Substitutions in a nanobody designed against very short patch repair endonuclease

The target was very short patch repair endonuclease: MADCFTVEKRSRIMASIKAKDTKAELIVRRYLFRQGFRFRVNDVRLVGRPDIVLPKYKSVIFIHGCFWHAHQGCKYFTMPRTNREFWERKLQKNRERDQKVCARLLSLGYNVFIVWECELSPPKKREETLQGLVNEIWNSD

The starting nanobody, numbered sequentially along its chain, was: QLQLVESGGGLVQAGGSMRLSCAASRNLRFPLMGWHRQAPGKQRELVAKIVNYITDYADSVKGRFTISRDNTKNTVYLQMNSLKVEDTAVYYCAAGRSIRQFAYWGQGTQVTVSS

Computed backbone of the complex, before any changes:
């Protein structure tokens, strides 16, 4: 085996790469741009730092990784078997943060949209998901 | 195309119970799922909603109705207990990618509560 990393180091490297992977964000941003939307990305001035902000529609979009946001019932989310208490607490904290952020944004009058990574594959499902998202934004109050 | 199909409606006597189901043709993982109802001559009103993990109910049904969902079955439920004649309405399943605004609606199922 030419791999110089331990299993644990390899797992951390894979998790780090996945945490920095913005492919899903780029897919959504490019689609919105092609549809004529103007938007801001990662606006640090808003609670929760939404991935995409659409000021014209007073709307924000969160693009949720299925693991990090514990997408229940999703084939891309499986509770880790090792260090289970750590992961249960961490994912519960993420859920609580998500709920708190969404409540704050709603109280400020925002429409809050959520897109799961699993909704962006394969390409046929991706197109359907993004068309639905855009239609909902266009028809939002 | 996403389609929401309600089932489980029908005739029930006052004080009885009934469970509505809503099946989705595909992705039922929308952050916002809910049930609305419309009685004859009245406007459609929210009955219950679930946003992520948080449920909310109209005051008129609080304590009697329970919304739940099973993402593995692409199904959302409305358990209705202690039914009253005033609960008679067409019940609609609804969903949205927004956590505030419903965009997709079922065709509805009639619930009739007799005295």
């Amino acid at each position: 085996m030419a791999d110089c990393f331990t299993v644990e180091k390899r797992s951390r490297i894979m998790a780090s790469i996945k945490a920095k992977d913005t492919k899903a964000e780029l897919i959504v941003r490019r689609y919105l741009f092609r549809q004529g939307f103007r938007f801001r990305v990662n606006d640090v001035r808003l609670v929760g730092r939404p991935d995409i902000v659409l000021p014209k529609y007073k709307s924000v979009i969160f693009i949720h990784g299925c693991f990090w946001h514990a997408h229940q019932g999703c084939k891309y989310f499986t509770m880790p078997r090792t260090n289970r208490e750590f992961w249960e607490r961490k994912l519960q904290k993420n859920r609580e943060r998500d709920q708190k952020v969404c409540a704050r944004l709603l109280s400020l009058g925002y429409n809050v949209f959520i897109v799961w990574e699993c909704e962006l594959s394969p390409p046929k499902k991706r197109e359907e998901t993004l068309q639905g998202l855009v239609n909902e934004i266009w028809n939002s109050d | 195309q996403l389609q929401l199909v309600e089932s489980g409606g029908g005739l029930v006597q006052a004080g009885g119970s009934m469970r509505l189901s809503c099946a989705a043709s595909r992705n039922l993982r929308f952050p916002l799922m809910g049930w609305h109802r419309q009685a004859p001559g009245k406007q459609r009103e929210l009955v219950a909603k679930i946003v992520n993990y948080i449920t909310d109910y109209a005051d008129s049904v609080k304590g009697r109705f329970t919304i739940s969902r099973d993402n593995t079955k692409n199904t959302v439920y409305l358990q209705m207990n202690s039914l009253k004649v005033e609960d008679t309405a067409v019940y609609y399943c609804a969903a949205g990618r927004s956590i505030r605004q419903f965009a997709y609606w079922g065709q509805g199922t009639q619930v009739t509560v007799s005295s």

All structures and effects on binding described here were computed predictions, not measurements.

The first design made the substitution Gln101Arg in the binder's CDR3 loop, where glutamine had rested on target Ser140 and hydrogen-bonded to the backbone of Asp141. So edited, the binder was predicted to bind less strongly than the start. Arginine instead met target Asn139 and bonded to its backbone, apparently a poor exchange.

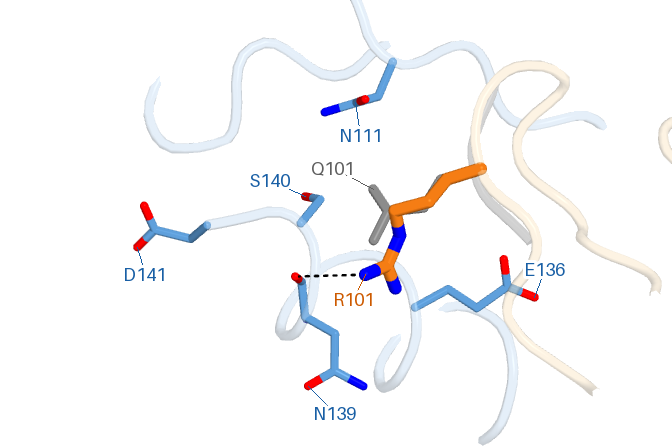
Gln101Arg is shown with the old side chain gray, the new one orange, and target residues including Asn139, Ser140 and Asp141 blue. In every panel, a dashed line is a polar contact in that particular model; the description keeps to bonds found in a majority of the models.

Arg97Met replaced a CDR3 arginine that formed salt bridges with target Glu119 and Glu136, lay against Thr129 and Leu133, and hydrogen-bonded through its backbone to Ile114 and Glu136. This variant was predicted to bind far worse than the start. It could not be placed reliably on the target, but losing a positive charge between acidic residues was a plausible cause.

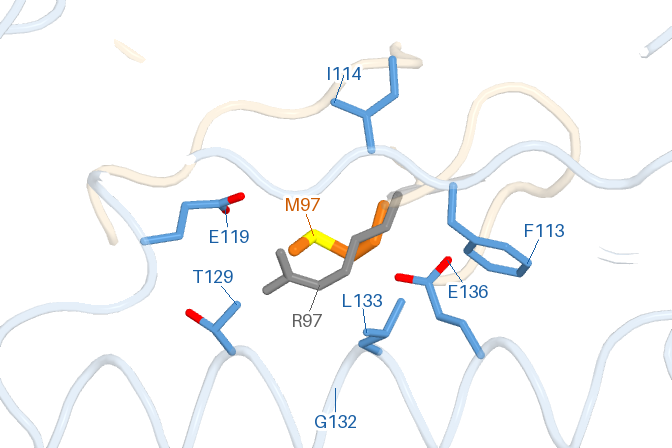
Arg97Met is overlaid on the earlier pose, near target Ile114, Glu119 and Glu136.

Arg29Ser changed a CDR1 residue that touched target His71 and bonded to the backbone of Gly73. After this substitution, the binder showed a computed gain in affinity over the start and became the current lead. Serine hydrogen-bonded to target His71, settled against Trp116 and Glu119, and bonded to Trp116 through its backbone. The smaller residue probably fitted this spot better, although binder Ile99 lost touch with target Ile114, and binder Tyr104 lost its bond to target Glu136.

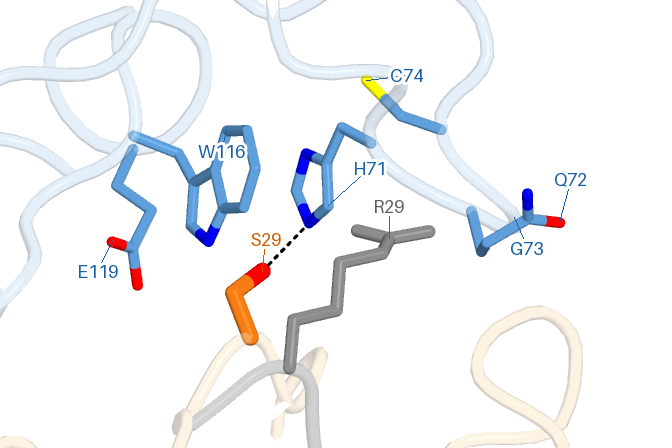
Arg29Ser is shown with target His71, Gly73, Trp116 and Glu119.

Ile99Leu altered a CDR3 residue that nestled against target Cys102, Leu106 and Val112, pairing backbones with Val112. Introduced into the current lead, it improved the predicted affinity and was carried forward. Leucine kept the same contacts, so these did not explain the gain, though its different branching may have suited the hydrophobic patch.

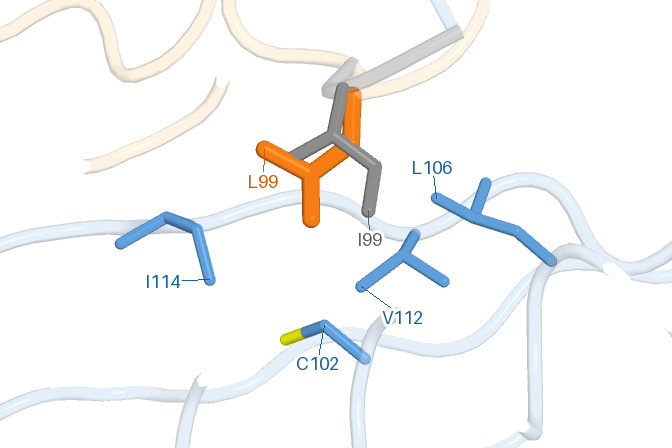
Ile99Leu is shown with target Cys102, Leu106, Val112 and Ile114.

Gly96Asn added a side chain in CDR3, where glycine only grazed target Glu136. For modelled binding, it was severely detrimental relative to the current lead. Asparagine itself made little contact. Binder Tyr104 regained its bond to target Glu136, but binder Arg97 lost its backbone pairing with target Ile114, and binder Ser98 and Ala103 lost contacts with target Glu136. The added bulk probably distorted the loop.

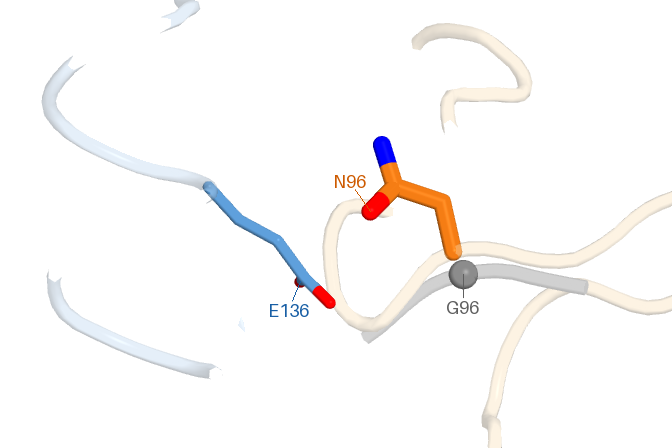
Gly96Asn is shown with target Glu136.

Leu99Ala shortened the binder side chain lying against target Cys102, Leu106 and Val112. Compared with the current lead, predicted binding was far weaker. Alanine preserved the backbone pairing with target Val112 but packed only against Leu106, suggesting that this patch needed a larger hydrophobic group to cover it.

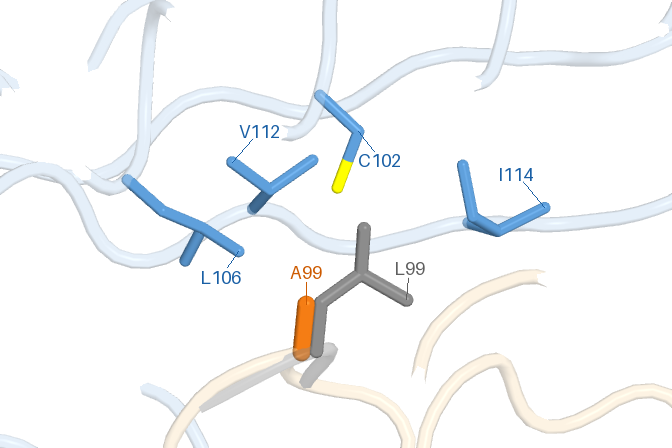
Leu99Ala is shown with target Cys102, Leu106, Val112 and Ile114.

Tyr53Asp replaced a CDR2 ring that leaned on target Gln72 and Arg95. With this substitution, the binder was expected to bind about as strongly as the current lead, which stayed unchanged. Aspartate only brushed target Arg95 and Gln99. Either the ring contributed little, or loose attraction to the positively charged Arg95 offset its loss.

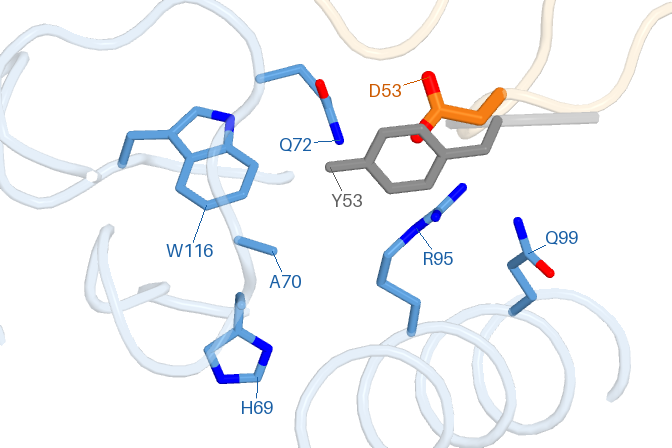
Tyr53Asp is shown with target Gln72, Arg95 and Gln99.

Gln101Leu changed a CDR3 glutamine that by now only skimmed target Glu136, Asn139, Ser140 and Asp141. The variant was predicted to bind worse than the current lead. Leucine did rest on target Ser140, but a hydrophobic side chain was probably a poor match for this polar end of the target.

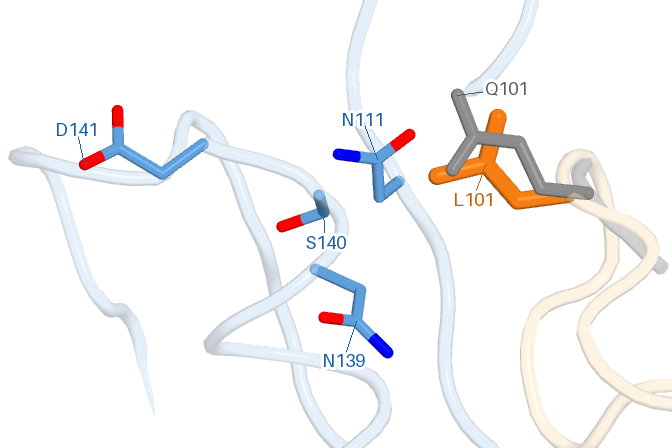
Gln101Leu is shown with target Asn139, Ser140 and Asp141.

Gly96Gln put a longer amide in place of the CDR3 glycine that lightly touched target Glu136. Afterwards, the binder showed a large loss in computed affinity relative to the current lead. No dependable bound structure emerged. Together with the asparagine result, this suggested that the loop needed glycine's small size or backbone freedom.

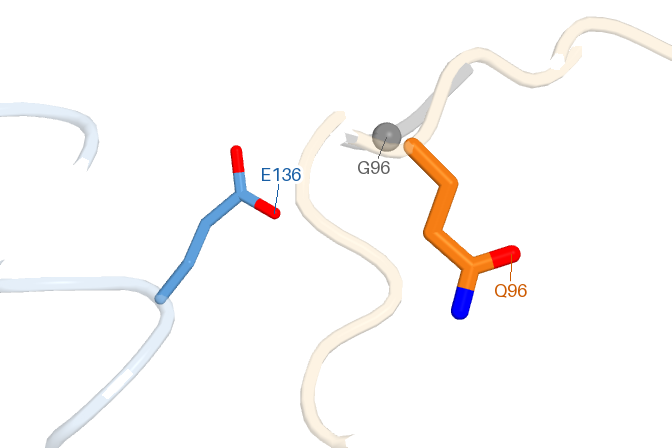
Gly96Gln is overlaid on the earlier pose, beside target Glu136.

Ser29Arg restored the original CDR1 residue, replacing a serine that touched target Glu119 and bonded through its backbone to Trp116. Introduced into the current lead, it compromised the predicted affinity. Arginine returned to target His71 and the Gly73 backbone, giving up serine's contacts and supporting the idea that a small residue fitted better here.

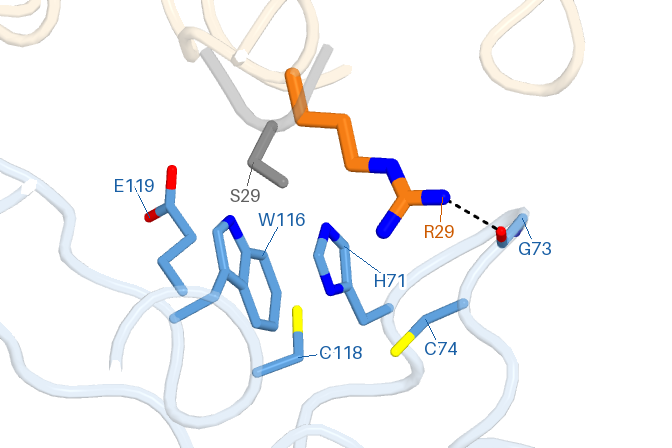
Ser29Arg is shown with target His71, Gly73, Trp116 and Glu119.

Arg97Lys exchanged one positive residue for another in CDR3, where arginine bridged target Glu119 and Glu136, touched Thr129 and Leu133, and paired backbones with Ile114. As far as predicted binding went, it was detrimental against the current lead, though less so than methionine had been. Lysine kept the salt bridge to target Glu119 and lay against Gly132 and Glu136, but lost the Glu136 salt bridge, the Ile114 pairing and the Thr129 and Leu133 contacts. Charge apparently did only part of the job, with arginine's reach and broad, flat tip supplying the rest.

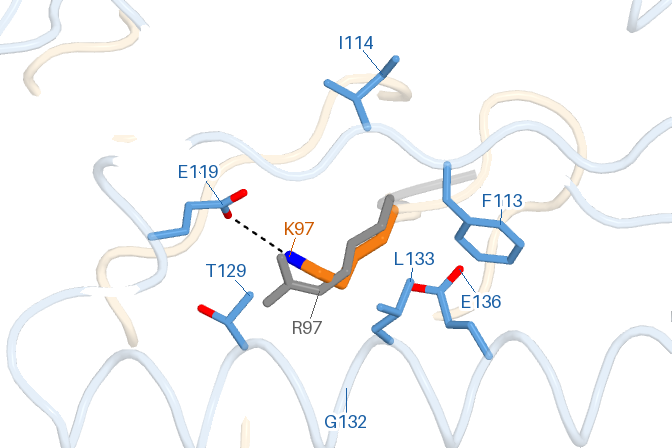
Arg97Lys is shown with target Ile114, Glu119, Gly132 and Glu136.

Arg97Glu reversed the charge of that same binder residue between target Glu119 and Glu136. Against the current lead, modelled binding was far weaker. The variant had no trustworthy placement from which to read contacts, but repulsion among the glutamates was a likely reason.

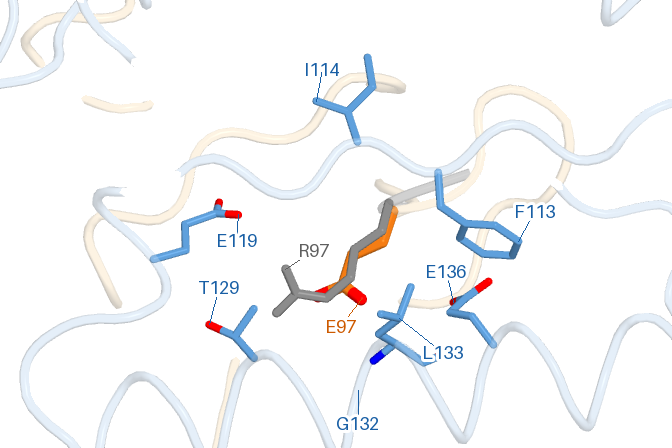
Arg97Glu is shown with target Glu119, Leu133 and Glu136.

Ile54His replaced a CDR2 side chain that rested on target Gln99. The edited binder was predicted to bind about as strongly as the current lead, and the substitution was not kept. Histidine scarcely reached target Gln99, implying that isoleucine's contact brought little net benefit.

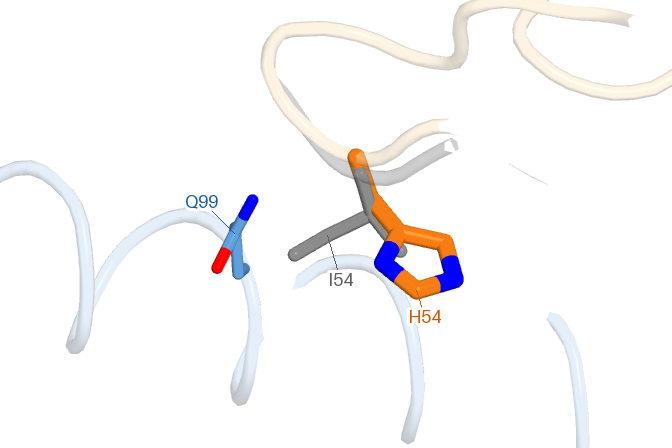
Ile54His is shown with target Gln99.

Ile54Gly removed that binder side chain from beside target Gln99 altogether. This variant was predicted to bind better and became the current lead. Glycine made no lasting contact, but nearby binder Asn52 gained hydrogen bonds to the backbones of target His69, Ala70 and Gln72. Glycine may have let CDR2 bend in a way that neither isoleucine nor histidine allowed. The gain came despite losses in CDR3, where Arg97 gave up its salt bridge to target Glu119, Ser98 its backbone bond to target Glu136, and Leu99 its contact with target Leu106.

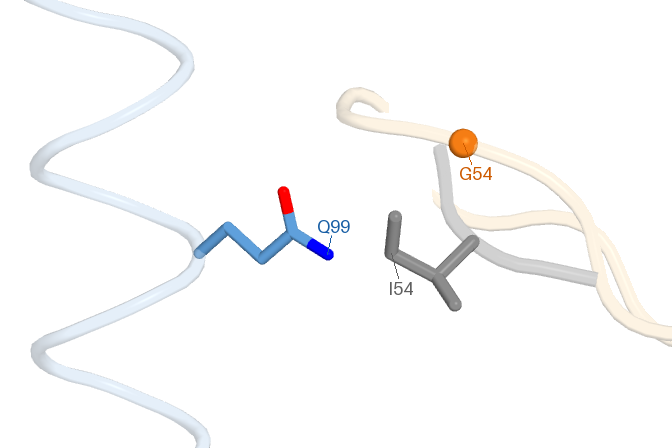
Ile54Gly is shown with target Gln99.

Asn27Lys changed a CDR1 residue in glancing contact with target Lys125. After the substitution, the binder showed a loss in predicted affinity relative to the current lead. The new lysine also just grazed target Lys125, so like charges may have repelled. Other shifts were mixed and did not settle the cause: for example, binder Arg97 regained its salt bridge to target Glu119, while binder Tyr104 lost contact with target Glu136.

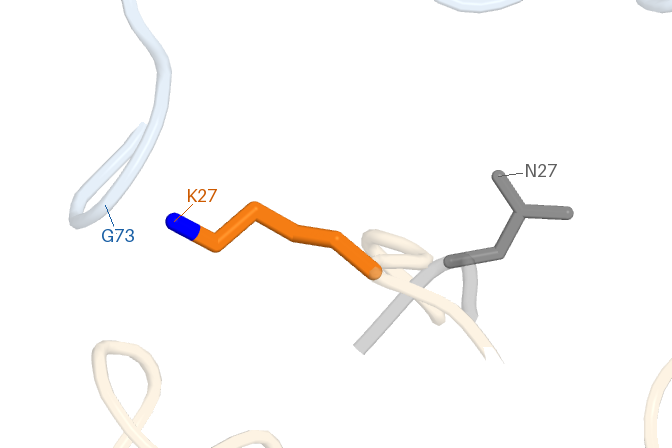
Asn27Lys is shown with target Gly73, with the old binder overlaid on the new pose.

The best design overall combined Arg29Ser, Ile54Gly and Ile99Leu, and was predicted to bind far better than the start, with a confidently modelled interface. Its sequence was: QLQLVESGGGLVQAGGSMRLSCAASRNLSFPLMGWHRQAPGKQRELVAKIVNYGTDYADSVKGRFTISRDNTKNTVYLQMNSLKVEDTAVYYCAAGRSLRQFAYWGQGTQVTVSS

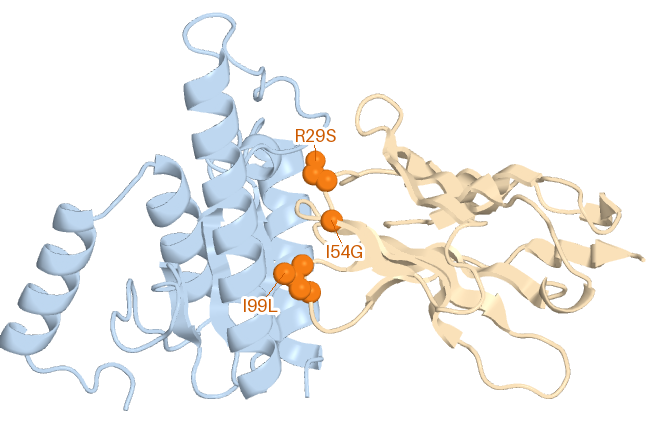
The final complex is shown with the target pale blue, the binder pale orange, and the side chains that differ from the start as orange spheres.

The predictions favored a binder anchored by CDR3. Position 97 called for arginine beside target Leu133 and Glu136, and position 99 for a substantial hydrophobic side chain against target Cys102 and Val112, with leucine the best of those tried. Their backbones paired with the target strand at Ile114 and Val112, respectively, and glycine at binder position 96 appeared to permit that arrangement. Outside CDR3, small residues were preferred at two sites: serine at 29, near target Glu119, and glycine at 54, which seemed to let binder Asn52 reach the backbone of a target loop. Binder position 53 tolerated either tyrosine or aspartate.

The predictions argued most strongly against an amide side chain at binder position 96, loss of the positive charge at 97, and alanine at 99. They also disfavored lysine at 27 or 97, arginine at 29, and exchanging Gln101 for arginine or leucine.